# Side-chain replacements in an antibody Fv against the PhiH1 repressor

Target, the PhiH1 repressor: MRLSGSWQSVWDDRILEWMRENEGTGTPKEVHDSGLVRVSRTQVGRRMKKLAENGLLTHVGNGAYVITDEGKAYLDEEYDAEEGVYINGSGPTEPSTSADAETNDV

Starting Fv, numbered sequentially along each chain: VH: QVQLVQSGAEVRKPGASVTVSCKTSGYTFTESQIVWVRQAPGQGLEWMGVINLEKGYSYFAQKFKGRVTLTRDTSTSTVFMELSSLRSDDTAIYYCARNLQIKRSGSYTDVLDFWGQGTLVTVSS VL: DIVMTQSPLSLPVTPGEAASISCRSSQSLVNEDGLNALDWYLQKPGQSPQLLIYLASNRYTGVPHRFSGSGSGTEFTLKISRVEAEDVGVYYCMQSYDPGTFGQGTKVEIK

This is the structural model for those sequences.
């Protein structure tokens, strides 16, 4: 069972799931047009902004977002979104190099 | 003062690839994003994609997905745009622009406040 | 994609006269914060674009007060109260609600 945060809404999981299936990227328009959420495009944008404020998405700029490792871990029941911590030692190894951070996968 | 300086003009054959560089100065490189916009001769502006410079993530307009790659080198404050599988209708001036977040009434908006000088890429047989 | 439609596409003006450029979007540009995500750019001959107006009505730093923006939702207007020779060029509206799309441009020139 996913450990959702008190700040979440019922649509957040569907947004994150769609993002993960869409090669990890997306916009509020793309999410809304997918038909997976039954709220306005504007409300999708508000939720994606809130997800980014809580570390499950990263804002790339111009309304585009990328799902984070924490967002993926949350969907896999490996991250507690309320406490902002990984569950049962499931977190990533402490990064000592940032090669992934310097390479863009699109 | 903020400045974006682009590499010089390029000529390519159809099917080739091209890389345009954009060197930034006058601000902290990783605190912004860079947007790429192109303009075919006598035509309007076309948004291509954006790169987040802190983490290196990019997003592309659907038209360019699979053909455009954006990368950065933080040690030189430089962004690179590579366009592959070139066609004659890719002939255009390519601009990089800084995406500035402006805070307004507790909210943020993104604007393109500084632009590079443009790089002409010509694709001809 | 959000389609941005400008009119007119060509606008010859006499210096000292007012000019008005319309921009219409295929959907509302009111964002999640209740703000109109529409910006205006000017590209002078031989130059890169420059920002004039953001969020429909806010002048960017250093932009002369003769430039004003208005509108909301799907309909927006850029006005130049008294056109000067240095104002010639192509004006673009751009939506910033999603990854941006530009209007086709309005070429302002001295007649």
């Amino acid at each position: 069972m996913r450990l959702s945060g008190s700040w979440q809404s019922v649509w957040d999981d569907r947004i994150l799931e769609w993002m993960r299936e869409n090669e990890g990227t997306g916009t509020p328009k793309e999410v809304h047009d997918s038909g997976l959420v039954r709220v306005s495009r504007t409300q999708v944008g508000r939720r994606m902004k809130k997800l980014a404020e809580n570390g499950l998405l990263t804002h790339v700029g111009n309304g585009a977002y990328v799902i984070t490792d924490e967002g993926k871990a949350y969907l896999d029941e490996e991250y507690d979104a309320e406490e902002g911590v990984y569950i049962n030692g499931s977190g990533p190894t402490e990064p000592s190099t940032s090669a992934d951070a310097e390479t863009n996968d699109v | 003062q903020v400045q974006l300086v682009q590499s010089g003009a390029e000529v390519r054959k159809p099917g080739a690839s091209v890389t345009v560089s954009c060197k930034t100065s006058g601000y902290t490189f990783t605190e912004s994003q860079i947007v790429w916009v192109r303009q075919a001769p006598g035509q309007g502006l076309e948004w291509m994609g954006v790169i987040n410079l802190e983490k290196g993530y990019s997003y592309f307009a659907q038209k360019f997905k699979g053909r455009v790659t954006l990368t950065r080198d933080t040690s030189t404050s430089t962004v690179f745009m590579e366009l592959s599988s070139l066609r004659s209708d890719d002939t255009a001036i390519y601009y990089c622009a800084r995406n500035l977040q402006i805070k307004r009434s507790g909210s943020y908006t993104d604007v393109l406040d500084f632009w590079g000088q443009g790089t002409l890429v010509t694709v001809s047989s | 994609d959000i389609v941005m439609t400008q009119s007119p596409l060509s606008l010859p003006v006499t210096p000292g006269e007012a000019a008005s450029i319309s921009c219409r979007s295929s959907q509302s540009l009111v964002n999640e914060d209740g703000l109109n995500a529409l910006d205006w750019y000017l590209q002078k001959p031989g130059q890169s674009p420059q920002l004039l107006i953001y969020l429909a009505s806010n002048r960017y730093t250093g932009v002369p007060h003769r430039f004003s923006g208005s509108g909301s939702g799907t309909e927006f207007t850029l006005k130049i109260s008294r056109v000067e020779a240095e104002d010639v060029g192509v004006y673009y509206c751009m939506q910033s609600y999603d990854p941006g799309t530009f209007g086709q441009g309005t070429k302002v020139e001295i007649k």

All structures and binding outcomes here come from computation, and none has been measured.

## Light-chain Y97R

Light-chain Y97, in CDR-L3, rests against target R41. Think of Y97R as neutral for predicted binding, so the starting design remains the baseline. The arginine hydrogen-bonds to target T42 but brings its positive charge close to R41, and the two effects may cancel.

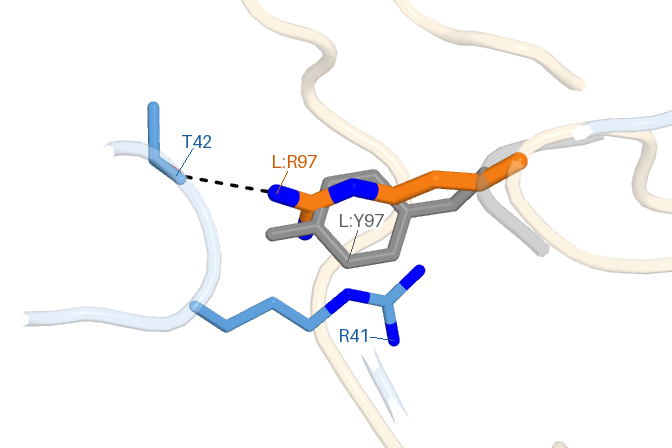
Light-chain Y97R beside target R41 and T42, with the old side chain gray, the new one orange and target residues blue. Only one of the repeated predictions is pictured each time, with dashes for its possible hydrogen bonds; the description keeps to bonds found in a majority of the models.

## Heavy-chain G56S/S58Y

In CDR-H2, G56 makes no steady target contact, while S58 grazes target T25 and V60. The pair leaves predicted affinity about level and is not kept. S56 stays off the target and Y58 adds only a faint contact with target V66, so neither appears to supply useful surface.

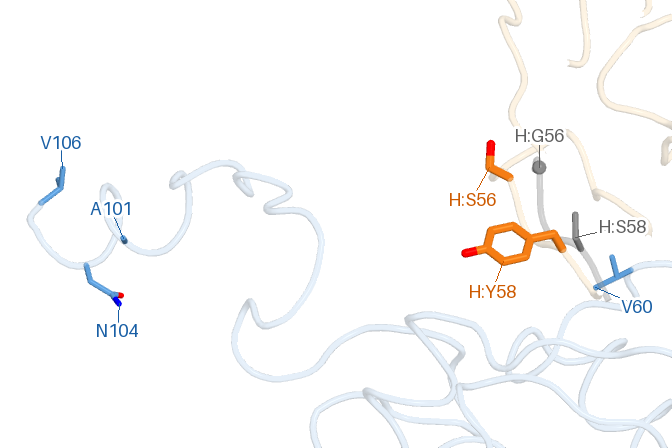
Heavy-chain G56S/S58Y with target V60, A101, N104 and V106.

## Light-chain D98Y/P99L

In CDR-L3, D98 lies against target K29 and forms a salt bridge with R41, while P99 contacts target T27 and N62. Relative to the baseline, this candidate is predicted to bind worse and is dropped.

Both new side chains merely brush the target, and the pose shifts. New hydrogen bonds reach target N62 and G63, but heavy-chain W47, N52 and Y59 lose packing. The loop may lack room for this bulk, though neither replacement can be blamed alone.

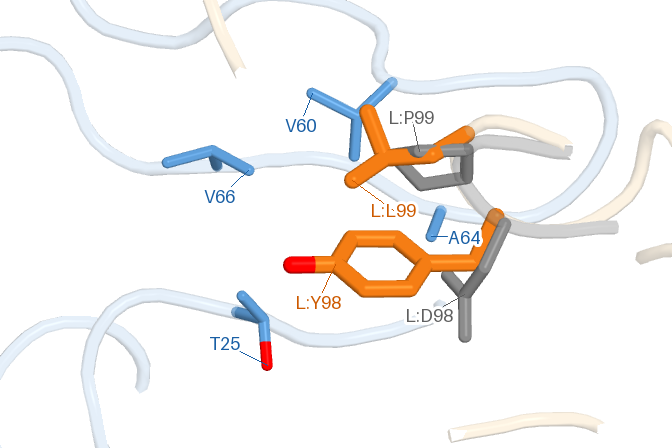
Light-chain D98Y/P99L with target T25, V60, A64 and V66, the old binder laid onto the new pose.

## Light-chain D98S

Here the aspartate facing target K29 and R41 is replaced by itself. Under D98S, modelled binding is essentially unaffected, and the baseline stands. The salt bridge disappears, but light-chain Q27 meets K29 and the light-chain S28 backbone hydrogen-bonds to R41. These neighbors may compensate, making the bridge dispensable.

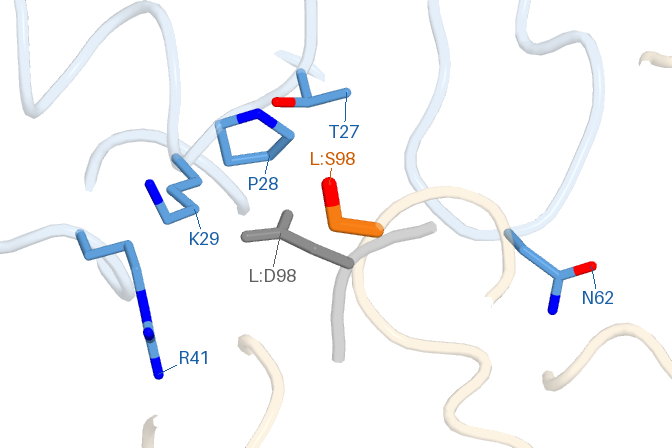
Light-chain D98S with target T27, P28, K29, R41 and N62.

## Light-chain Y97Q

The tyrosine resting on target R41 becomes glutamine. The replacement is about neutral for predicted affinity and is not adopted. Glutamine still lies against R41, as tyrosine and arginine do, suggesting that this contact needs reach more than an aromatic ring.

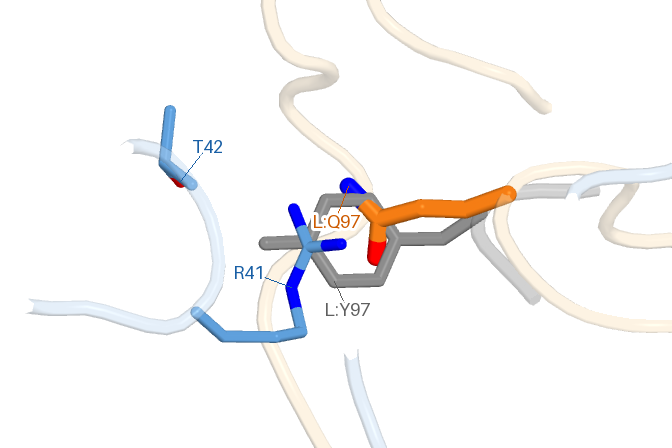
Light-chain Y97Q with target R41 and T42.

## Heavy-chain G56L and light-chain E32D

Heavy-chain G56 has no lasting target contact. Light-chain E32, in CDR-L1, lies on target helix residues G45 and R46, with a backbone hydrogen bond to R46. Think of G56L/E32D as a predicted downgrade, which leaves the baseline in place.

L56 stays clear of the target, and the shorter D32 holds R46 but loses G45. The pose shifts, taking heavy-chain Q33 and N52 off target V60. Lost reach at position 32 could be responsible, as could strain from leucine replacing a flexible glycine.

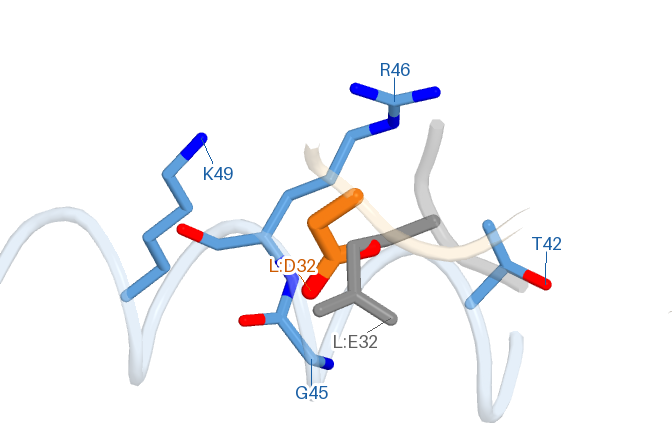
Light-chain E32D with target T42, G45, R46 and K49.

## Heavy-chain S58Y

The serine that skims target T25 and V60 is now replaced alone. S58Y keeps computed affinity roughly unchanged and is set aside. The tyrosine meets target N104, near the C-terminus, and hydrogen-bonds to its backbone. That contact is absent in the G56S/S58Y candidate and may be too transient to help.

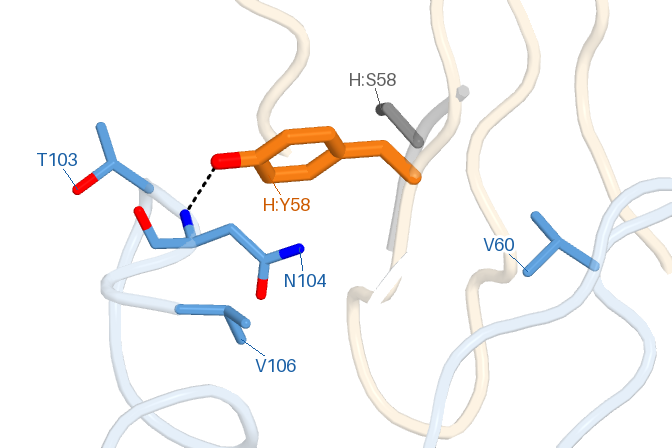
Heavy-chain S58Y with target V60, T103, N104 and V106.

## Heavy-chain K55L

K55, in CDR-H2, only brushes target strand residue T58. The candidate is predicted to match the baseline and is not retained. Leucine settles against T58 and light-chain I2 meets target K29, but heavy-chain Q33 leaves target V60, plausibly an even exchange of packing.

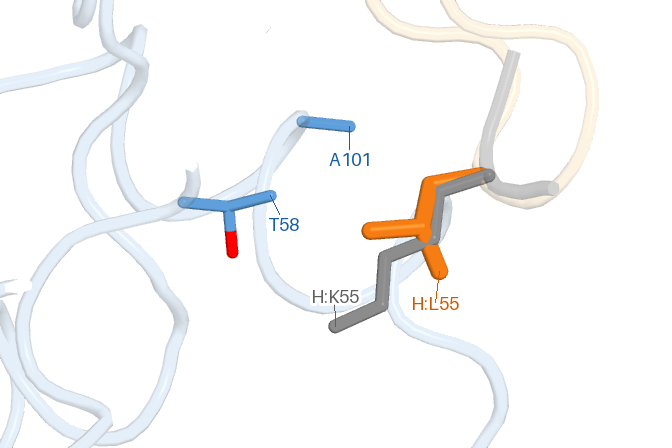
Heavy-chain K55L with target T58 and A101.

## Heavy-chain Y57H and light-chain L29V

Heavy-chain Y57, in CDR-H2, covers target strand residues T58 and V66. Light-chain L29, in CDR-L1, has no steady target contact. Under Y57H/L29V, predicted binding is better, and both replacements enter the baseline.

Histidine keeps the V66 contact and hydrogen-bonds to T58, against which heavy-chain K55 now packs. V29 stays off the target, but nearby light-chain Q27 and the S28 backbone gain hydrogen bonds to target R41. A smaller polar ring may suit the threonine, or valine may reposition CDR-L1; the candidate cannot separate the two.

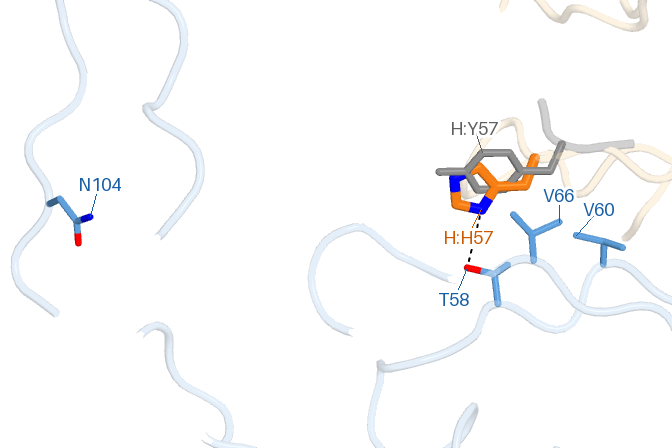
Heavy-chain Y57H with target T58, V60, V66 and N104.

## Heavy-chain Q101R

Q101, in CDR-H3, hydrogen-bonds to target strand residue H59. The Q101R replacement enhances predicted affinity and is carried forward. Arginine preserves the bond, and heavy-chain Y59 gains packing against target E30. Its longer side chain may meet the histidine more comfortably, but the contacts do not clearly explain the gain.

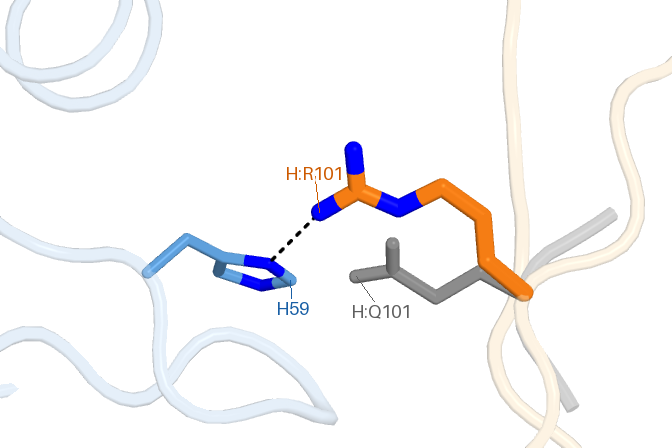
Heavy-chain Q101R with target H59.

## Light-chain P99G

P99 sits against target T27, and its backbone hydrogen-bonds to target N62. Think of P99G as an upgrade to modelled binding, and it joins the baseline.

Glycine keeps that bond and adds one between its own backbone and that of N62. Heavy-chain W47 now packs against N62 and light-chain D98 against T27, although heavy-chain Y59 leaves target T25. Removing the proline ring frees a backbone NH and makes room, which probably lets the two loops fit more closely.

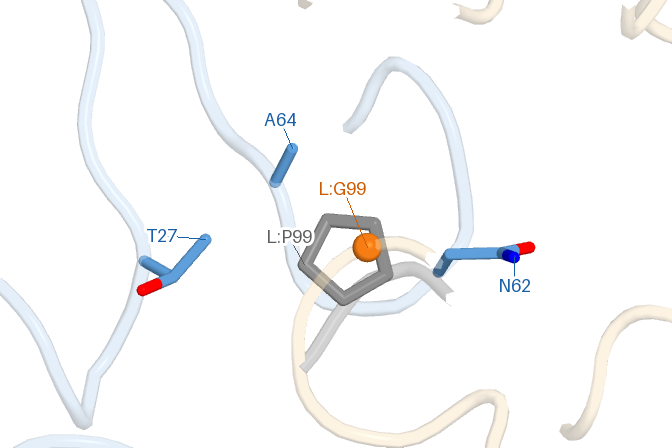
Light-chain P99G with target T27, N62 and A64.

## Heavy-chain I51V and light-chain G99N

Heavy-chain I51, in CDR-H2, grazes target V60, while light-chain G99 bonds to target N62 through its backbone. Together the replacements lower predicted affinity, and neither is kept.

V51 still grazes V60 and N99 retains the backbone bonds, so the contacts leave the decline unexplained. Asparagine may fit the loop less easily than glycine, or valine may support CDR-H2 less well.

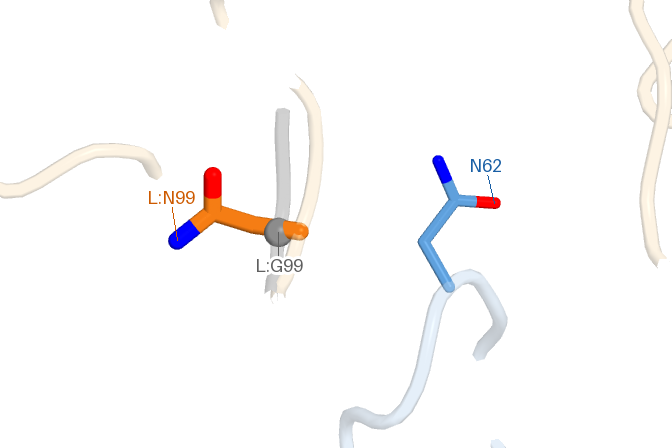
Light-chain G99N with target N62.

## Heavy-chain Y59R and light-chain S96L

Heavy-chain Y59, in CDR-H2, spans target T27, E30 and A64 and hydrogen-bonds to E30. Light-chain S96, in CDR-L3, lightly contacts target N62 and G63. Against the baseline, predicted binding is far worse, and the pair is discarded.

R59 forms a salt bridge with E30 and a hydrogen bond to target T25 but gives up T27, while L96 remains marginal. Heavy-chain W47 and D110 gain bonds to N62, yet light-chain G99 loses one, and heavy-chain R101 loses its bond to target H59. Either the missing ring or crowding by leucine could be unsettling this region.

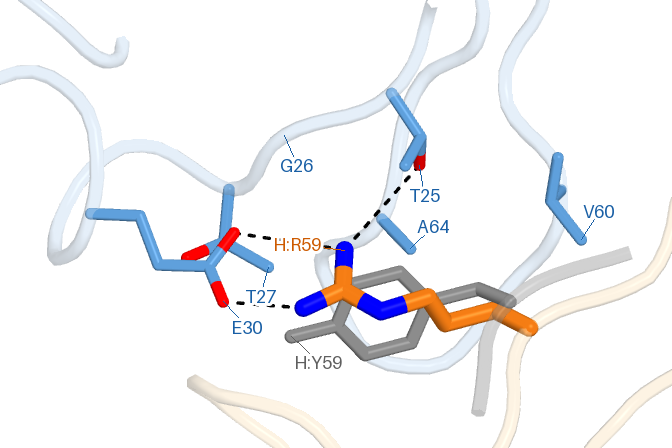
Heavy-chain Y59R with target T25, G26, T27, E30, V60 and A64.

## Heavy-chain N52R

N52, in CDR-H2, rests on target V60 and hydrogen-bonds to the backbone of target H59. Under N52R, computed binding is about the same, so asparagine stays. Arginine reproduces both contacts, and its charge appears to find no new partner.

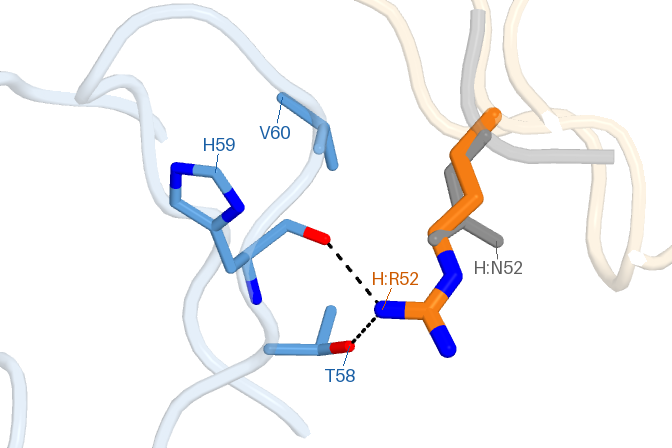
Heavy-chain N52R with target T58, H59 and V60.

## What the target favors

The best design carries heavy-chain Y57H/Q101R and light-chain L29V/P99G. It is predicted to bind far better than the start, with a confidently modelled interface.

Its sequence: VH: QVQLVQSGAEVRKPGASVTVSCKTSGYTFTESQIVWVRQAPGQGLEWMGVINLEKGHSYFAQKFKGRVTLTRDTSTSTVFMELSSLRSDDTAIYYCARNLRIKRSGSYTDVLDFWGQGTLVTVSS VL: DIVMTQSPLSLPVTPGEAASISCRSSQSVVNEDGLNALDWYLQKPGQSPQLLIYLASNRYTGVPHRFSGSGSGTEFTLKISRVEAEDVGVYYCMQSYDGGTFGQGTKVEIK

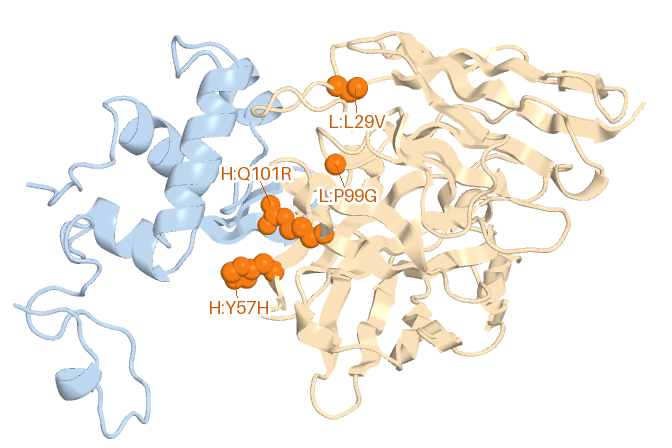
The final complex, with the target pale blue, the binder pale orange and side chains that differ from the start as orange spheres.

On the target's strands, the predictions favor packing on V60 from heavy-chain Q33, V50 and N52, a histidine ring at heavy-chain 57 over V66, and arginine at heavy-chain 101 against H59. Heavy-chain Y59 bridges target T27, E30 and A64.

At the target's N62 loop, they favor glycine at light-chain 99, whose backbone bonds complement those from heavy-chain N99 and D110 and the packing of heavy-chain W47. The target's basic helical face is met by acidic and polar light-chain groups: E32 at R46, D33 at K49, and Q27, S28 and Y97 at R41. Light-chain 97 also tolerates glutamine or arginine, and 98 tolerates serine.

The predictions argue against larger side chains at light-chain 96, 98 and 99, shortening light-chain E32, and trading the heavy-chain Y59 ring for a charge, although each warning rests on paired replacements. An added hydrogen bond or salt bridge does not by itself ensure better predicted binding.